# Editing a nanobody against a DUF4375 protein

The target is a DUF4375 domain-containing protein from the bacterial family Nitrobacteraceae, and the sequence shown may be just one domain of it. The binder is a nanobody, numbered sequentially along its chain rather than by an antibody convention. All complexes here are computed models, and every binding outcome is a prediction, not a measurement.

Target: MHGRHRRNDPRHPGRGHLPGRHQAGHRPRTDPMKEPAMADAPSKPSWKDLAEFDLSDPESALALVEHFHGEWYNGGFSQLFANWNRADIVLIPEALRIVGAPEAAPVVEAAIALFPDDQDDWRDIALKAMLDPASPLGNKLWDLNGSLGDLEDVIQQAAEAFELKLSEDEDL

Starting binder: EVQLVESGGGLVQAGGSLRLSCVASGIIIEDKVLAWYRQPPGNERDWVATIYDDETGYADSVKGRFTVSRDNAKNTLYLQMNSLEPEDTATYYCWDLPRNIWGQGTLVTVSS

Modelled complex:
Amino acid sequence: MHGRHRRNDPRHPGRGHLPGRHQAGHRPRTDPMKEPAMADAPSKPSWKDLAEFDLSDPESALALVEHFHGEWYNGGFSQLFANWNRADIVLIPEALRIVGAPEAAPVVEAAIALFPDDQDDWRDIALKAMLDPASPLGNKLWDLNGSLGDLEDVIQQAAEAFELKLSEDEDL
Amino acid sequence: EVQLVESGGGLVQAGGSLRLSCVASGIIIEDKVLAWYRQPPGNERDWVATIYDDETGYADSVKGRFTVSRDNAKNTLYLQMNSLEPEDTATYYCWDLPRNIWGQGTLVTVSS
Repeated sequence: MHGRHRRNDPRHPGRGHLPGRHQAGHRPRTDPMKEPAMADAPSKPSWKDLAEFDLSDPESALALVEHFHGEWYNGGFSQLFANWNRADIVLIPEALRIVGAPEAAPVVEAAIALFPDDQDDWRDIALKAMLDPASPLGNKLWDLNGSLGDLEDVIQQAAEAFELKLSEDEDL
Repeated sequence: EVQLVESGGGLVQAGGSLRLSCVASGIIIEDKVLAWYRQPPGNERDWVATIYDDETGYADSVKGRFTVSRDNAKNTLYLQMNSLEPEDTATYYCWDLPRNIWGQGTLVTVSS
């Protein structure tokens, strides 16, 4: 992920105002990952540098779900947890509930529960599981990737309906 | 859609070398988690190697003999296999782990 564009895509909003409320880079999961270029070295600016989502703002909740889905689709829970800080990851389940996909929240909560809650940075643990998918943690994350994949249509439909509702409200 | 196509398998004598290729289409592999798995005859698939960015991981049975790498310009993943042993005989698959996409596989047979 290179530049600082709305969803295209990396990125973050100030409080209560998310630029790039449009869908950026997310879609049905039959799509290849040829959507907008994403994934950069840690020194590159991105939505991670703006990672204070405000779930009281519906557009922020939608943005978090869209960014979560893009990262998860690109590299599963292992990549998500290697690239995001814990503070953003722990918001994902409630964002899913807000957007209208509550069925997906327990799957993400189960993935979160596999990681230590006394560390803000899960990168080394997640990378180890990613690079050794036969490890116990790697296997558990693989199973949870499957469970979330079974819900991908639910998440997509919820996000689309939620986004439409927000667009109608803002046009007035 | 994502497709992965393996090639480079064949018959080789023990101690020999082979390089497997996995050409990807429908994704850009530069920043993806990709893996090699193998399925020995009559057995389940076993993990061989993983690459993500510049990081690699290997199963203990292949460490020091196998090297995973990629060529981003050709959108191709490689597995260099050296010092091959008869127990390396298997169908080798590349795998896009998060999307659960497998290639058709390429057969490697190592004879004594």

The site combines helices and loops. The target's Tyr73, Asn74 and Gly75 meet the binder's Lys32 in CDR1 and Pro98 and Arg99 in CDR3. A hydrophobic patch of target Leu127, Met130 and Leu131, bordered by Gln79 and Asn83, receives CDR2 and binder Val33. Framework Trp47 covers the target from Leu131 to Ala134, and the target's Trp142 lies against CDR3.

## Step 1: I27V, D31T and P98R

If I27V, D31T and P98R are introduced, predicted binding falls far below that of the starting design. The variant has no reliable placement, so only the old contacts can guide us. In CDR1, Ile27 has no lasting contact and Asp31 only grazes the target, whereas CDR3's Pro98 rests against target Asn74 and Gly75. Replacing that compact ring with a long, charged arginine is the likeliest problem, though the edits are not separated.

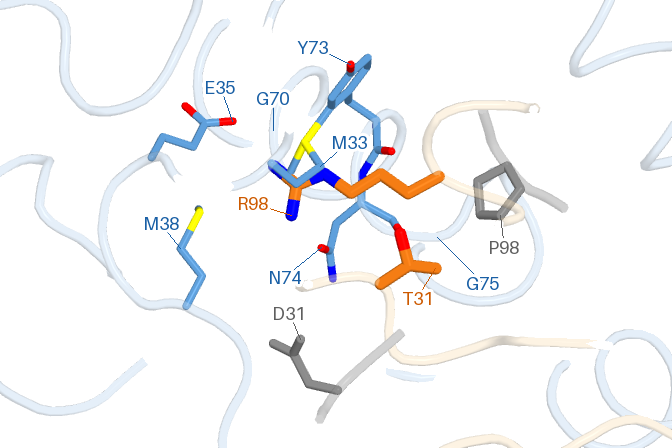
P98R and D31T overlaid on the earlier pose near target Met38, Tyr73, Asn74 and Gly75, with old side chains gray, new ones orange and target residues blue. Throughout, dashed lines are the polar contacts of just the one model drawn; the text follows the consensus of the predictions, so the two can differ.

## Step 2: W95F

Given W95F, the binder is predicted to bind the target better. Both the old and the new CDR3 side chain lean on target Trp142, and the binder's position adjusts. Phenylalanine keeps the aromatic pairing with less bulk, which may allow a more comfortable fit. W95F is carried forward.

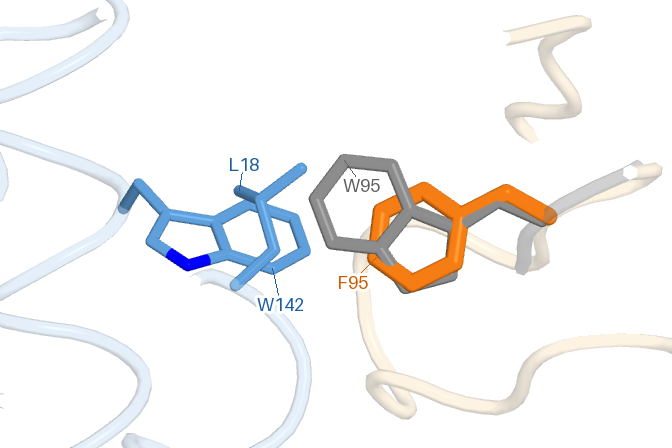
W95F with target Leu18 and Trp142, the old binder overlaid on the new pose.

## Step 3: Y52W

Predicted binding after Y52W is far worse than that of the best design so far. In CDR2, Tyr52 nestles against target Gln79, Leu127 and Met130 and hydrogen-bonds to Asn83. Tryptophan keeps those packing partners but bonds to Gln79 instead. The binder moves, and its Arg99 stops packing against target Asn74, suggesting that the larger ring disturbs the fit elsewhere.

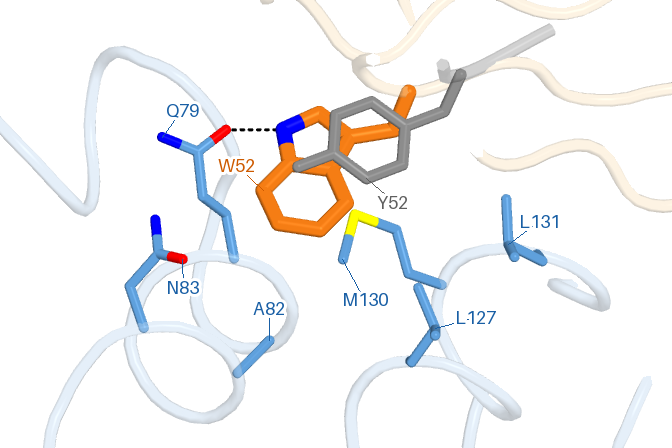
Y52W among target Gln79, Asn83, Leu127 and Met130.

## Step 4: L97P, R99K and N100D

Following L97P, R99K and N100D, all in CDR3, the complex shows improved predicted binding. The edited positions actually give up contacts. Proline at 97 leaves target Pro133 and Trp142 and merely brushes Tyr73 through Gly75. Lysine at 99 stays against Tyr73 without the arginine's hydrogen bonds to the target backbone, and residue 100 leaves Trp142.

The gains come elsewhere as the binder resettles: its Lys32 bonds to the backbone of target Asn74, its Val33 backbone bonds to Gln79, and framework Tyr37 reaches Trp142. A reshaped CDR3 may permit this seating, but no single edit can be credited. All three are kept.

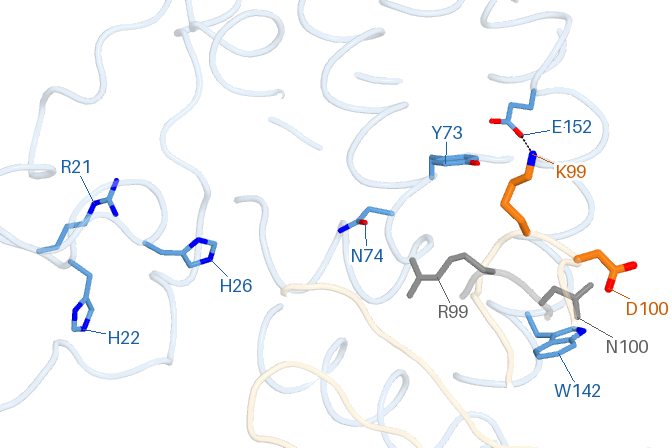
R99K and N100D near target Tyr73, Asn74 and Trp142.

## Step 5: E55V and P98R

If E55V and P98R are introduced, binding is expected to weaken sharply. No convincing arrangement of the complex emerges. In the best design so far, CDR2's Glu55 lies against target Leu127 and Leu131, and Pro98 fits among Trp72, Tyr73, Gly75, Gly76 and Asn145. Valine could shorten the reach to the leucines, but P98R is shared with step 1, which strengthens the suspicion that arginine does not fit there.

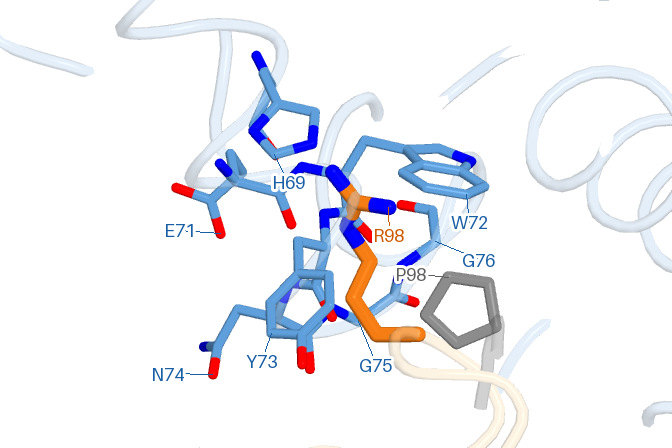
P98R overlaid on the earlier pose, beside target Trp72 through Gly76.

## Step 6: E30R, Y52W and E55K

Given E30R, Y52W and E55K, the binder is predicted to bind worse. CDR1 position 30 has no persistent contact with either side chain, and Lys55 keeps the glutamate's contacts with target Leu127 and Leu131. Trp52 spreads onto Ala82 and Asn83 and again trades the Asn83 hydrogen bond for one to Gln79, with the binder displaced. Step 3 makes tryptophan the natural suspect despite its broader contact.

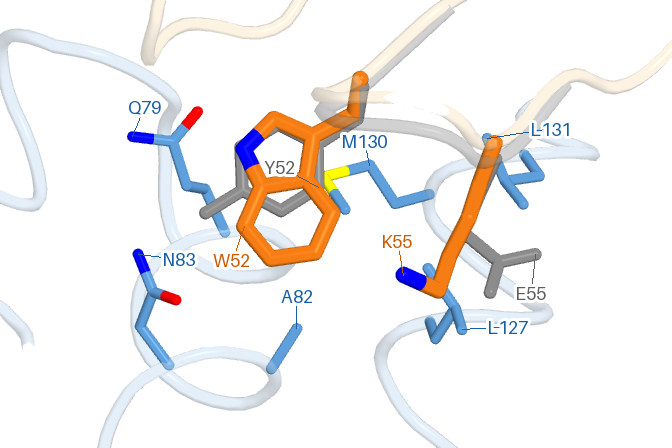
Y52W and E55K near target Gln79, Asn83, Leu127 and Leu131, the old binder overlaid on the new pose.

## Step 7: Y52W

Predicted binding after Y52W alone, now with the edited CDR3, is far below that of the best design so far. The indole touches target Ala82, Leu127 and Met130 but loses Gln79 and Asn83. As the binder moves, it also loses the packing of Lys32 against Asn74, the Val33 backbone bond to Gln79 and the Pro98 contact with Asn145. Excess bulk seems to unseat the other loops. The contacts do not clearly explain why step 6 suffers less.

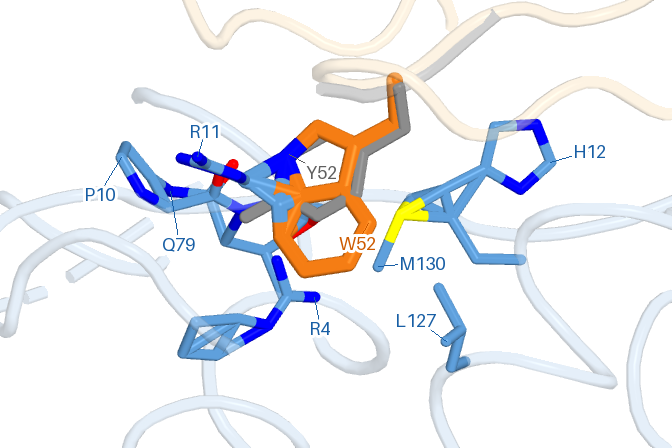
Y52W with target Gln79, Leu127 and Met130, the old binder overlaid on the new pose.

## Step 8: E30R and L34M

Following E30R and L34M in CDR1, the modelled complex shows improved binding. Arg30 only skims target Ala41, position 34 stays out of steady contact, and binder Glu55 loses target Leu127 as the pose adjusts. These contacts do not explain the gain, which might reflect the charge reversal or packing within the nanobody. Both edits are carried forward.

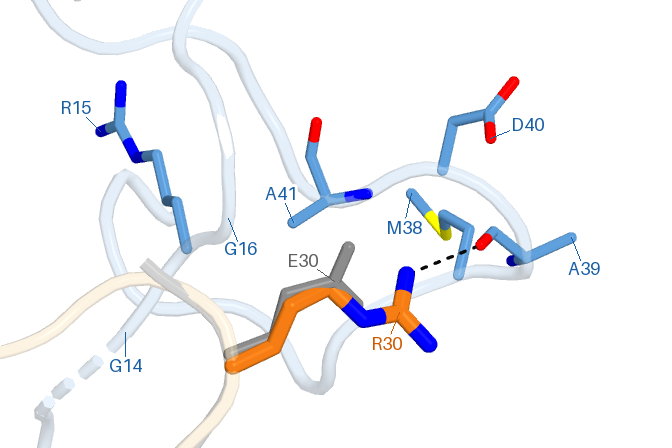
E30R near target Met38 through Ala41, the old binder overlaid on the new pose.

## Step 9: Y52M and D100P

If Y52M and D100P are introduced, predicted binding drops steeply. Methionine keeps target Gln79 and Met130 but loses Leu127 and the Asn83 hydrogen bond. Pro100 gives up the aspartate's faint contacts with His5 and Arg6, and the neighbouring binder Lys99 loses its bond to the Tyr73 backbone. A flexible chain may replace a flat ring poorly, proline may distort CDR3, or both.

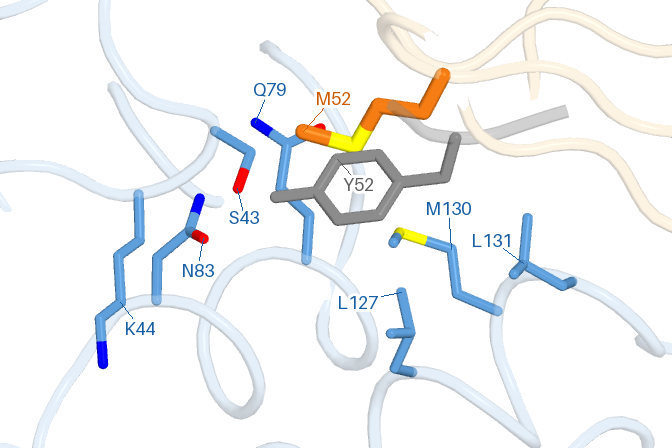
Y52M among target Gln79, Asn83, Leu127 and Met130.

## Step 10: D31E, P98W and K99L

Given D31E, P98W and K99L, the binder is expected to bind much worse. It adopts a different pose, with Glu31 still peripheral. Trp98 keeps the proline's partners, adds target Pro19 and Asn74, and bonds to the Tyr73 backbone. Leu99, however, abandons the lysine's contacts with Pro10 and Tyr73, including its hydrogen bond, and only grazes Leu18. The extra surface at 98 may come at the price of the previous seating.

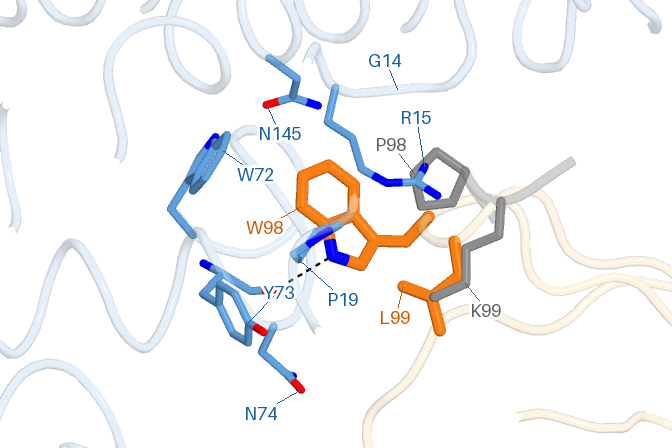
P98W and K99L near target Pro19, Trp72, Tyr73 and Asn145, the old binder overlaid on the new pose.

## Step 11: I27V, K32S and P97K

Predicted binding after I27V, K32S and P97K is far worse than that of the best design so far. The variant cannot be placed with confidence. Serine is probably too short to replace Lys32, which lies along target Asn74 and bonds to its backbone. Pro97 touches the target only lightly but may hold CDR3 in shape. I27V also appears in step 1, so it cannot be cleared despite making no steady contact beforehand.

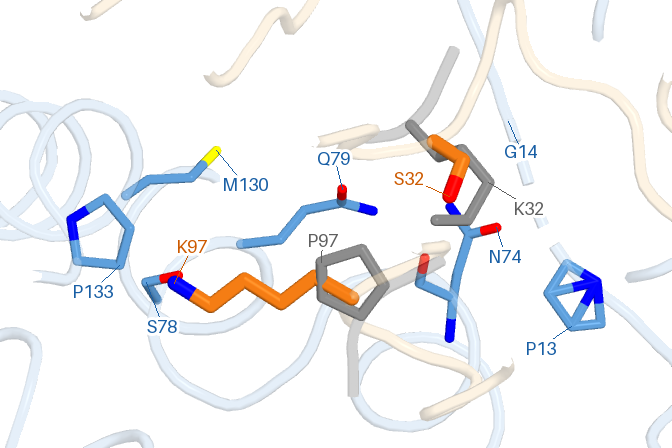
K32S and P97K overlaid on the earlier pose, near target Asn74, Gln79 and Met130.

## Step 12: R30S, V33L and D53Q

Following R30S, V33L and D53Q, the complex shows severely impaired predicted binding. The binder sits in a different pose. Ser30 loses a marginal contact with target Ala41, and CDR2 position 53 remains unengaged. Leu33 still meets Gly75 and Met130, but its backbone no longer bonds to Gln79. The longer side chain may hold CDR1 away, although the other edits could contribute.

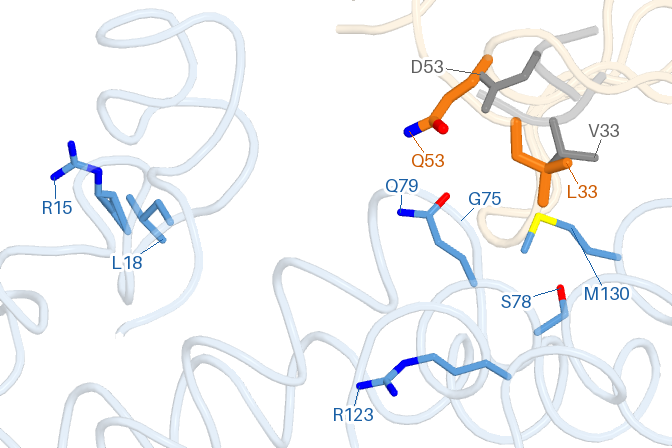
V33L and D53Q with target Gly75, Gln79 and Met130.

## Step 13: D53Q and E55Y

If D53Q and E55Y are introduced, binding is expected to stay about the same. Gln53 brushes target Lys44, and Tyr55 reaches Leu127 as well as the glutamate's partner, Leu131. An aromatic ring suits these leucines chemically, yet the pair brings no net gain and is not kept. D53Q now looks a less likely cause of the loss in step 12.

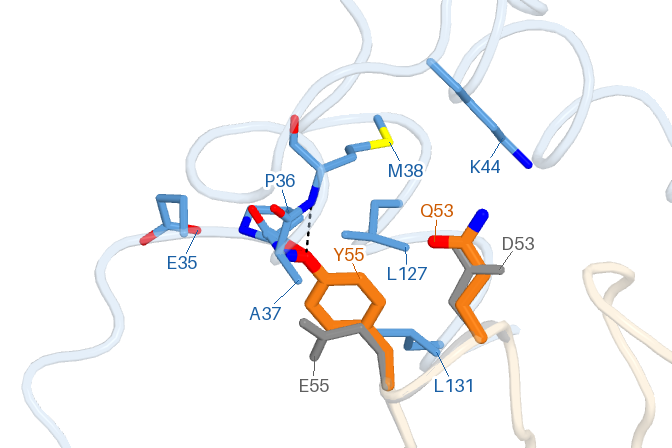
E55Y and D53Q near target Lys44, Leu127 and Leu131, the old binder overlaid on the new pose.

## Step 14: Y52F

Given Y52F, the binder is predicted to bind about as well as before. Removing the hydroxyl removes the bond to target Asn83, while the ring stays against Gln79, Leu127 and Met130. That bond therefore appears dispensable, and the tryptophan results are better read as a problem of size and shape. Tyr52 stays in the best design so far.

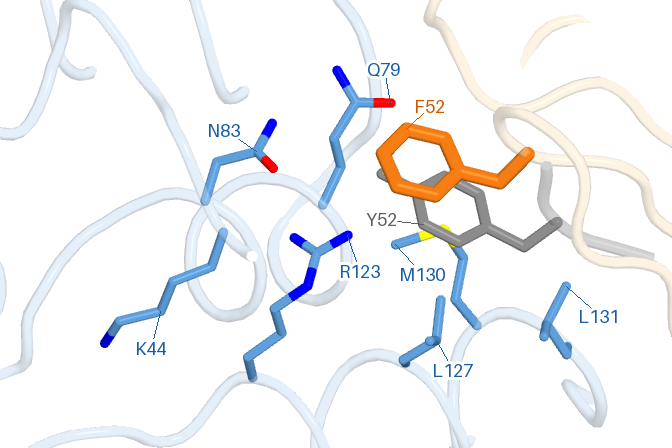
Y52F among target Gln79, Asn83, Leu127 and Met130.

## Step 15: D31N, P97I and D100N

Predicted binding after D31N, P97I and D100N is much worse than that of the best design so far. These positions touch the target only lightly before and after, but their neighbours change partners. Binder Lys32 moves its backbone-directed bond from target Asn74 to Tyr73, and the Val33 backbone switches from Gln79 to the Asn74 backbone. Lys99 trades its Tyr73 bond for a salt bridge with Glu152. The replacements apparently do not compensate, and losing the restraint of Pro97 is one possible cause.

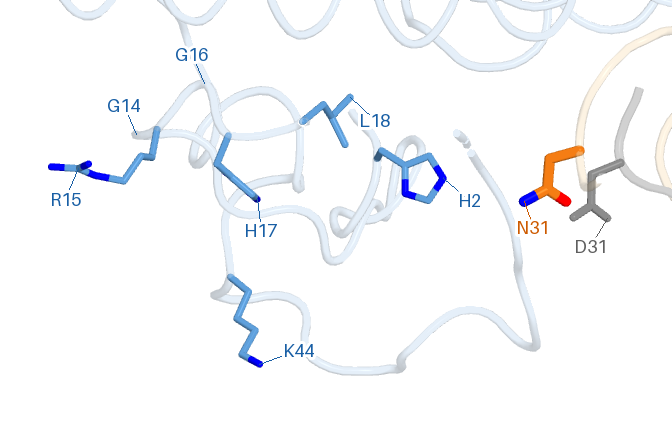
D31N with target Gly14 through Leu18 and Lys44.

## Step 16: D96E

Following D96E, the modelled complex shows greatly impaired binding. CDR3's Asp96 only just touches target Asn74, and glutamate makes no lasting contact. Binder Lys32 gains a hydrogen bond to Asn74 but stops packing against it, while Val33 loses Gly75 and its backbone bond to Gln79. Since the charge is unchanged, the shorter aspartate probably helps arrange the binder's loops.

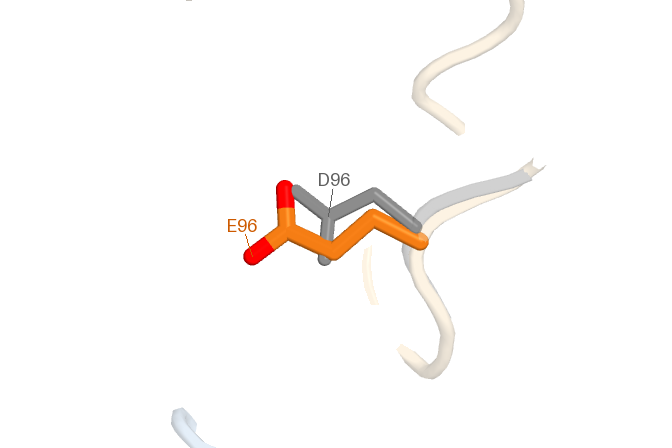
D96E, the old binder overlaid on the new pose, with no target residue close enough to be drawn.

## Step 17: V33L and I101Q

If V33L and I101Q are introduced, predicted binding weakens. Gln101 in CDR3 loses the isoleucine's glancing contact with target Arg6. As in step 12, Leu33 keeps Gly75 and Met130 but lacks the backbone bond to Gln79. The repetition points toward leucine being too long here, though it is never tried alone.

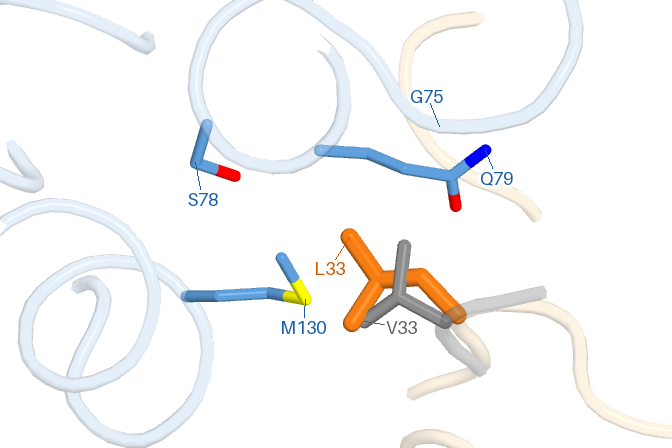
V33L among target Gly75, Ser78, Gln79 and Met130.

## The resulting design

The best design overall comes from step 8 and carries E30R, L34M, W95F, L97P, R99K and N100D. Its predicted binding is far better than that of the starting design, and its interface is modelled with confidence.

Final binder: EVQLVESGGGLVQAGGSLRLSCVASGIIIRDKVMAWYRQPPGNERDWVATIYDDETGYADSVKGRFTVSRDNAKNTLYLQMNSLEPEDTATYYCFDPPKDIWGQGTLVTVSS

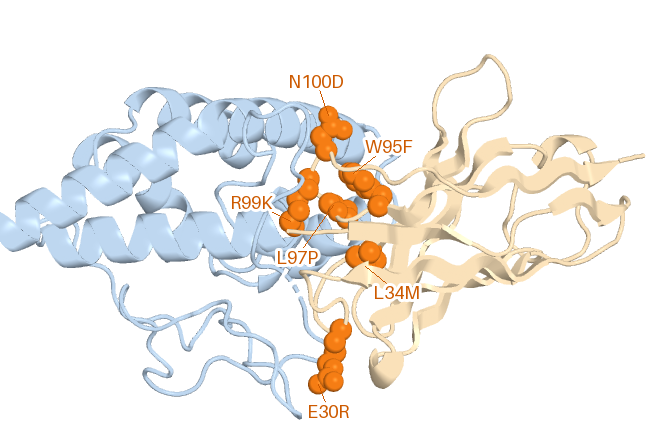
The whole final complex, with the target pale blue, the binder pale orange and side chains that differ from the start as orange spheres.

## What this target wants

The predictions favor moderately sized aromatic rings on the target's hydrophobic surfaces. Binder position 52 takes tyrosine or phenylalanine against Gln79, Leu127 and Met130. At target Trp142, phenylalanine is preferred to tryptophan at binder position 95, joined by framework Tyr37 and Trp102. Binder Trp47, Thr50 and Glu55 cover target Leu131, and position 55 appears to accept tyrosine too.

Around target Trp72 through Gln79, the models favor a close fit with backbone hydrogen bonds. The binder supplies long, charged Lys32 and Lys99 to reach the backbones of Asn74 and Tyr73, a compact Pro98, and a small Val33 whose backbone bonds to Gln79. Asp96 seems to support this arrangement. Pro97 and Asp100 with Lys99, and Arg30 with Met34, are favored as groups.

The clearest edits to avoid, on these predictions, are Y52W and D96E. Bulky residues at 98, leucine at 33, methionine at 52 and replacements for Lys32 or Pro97 also fare poorly, though only in combinations. Preserving how the binder's loops sit together appears to matter more than adding contacts at any one position.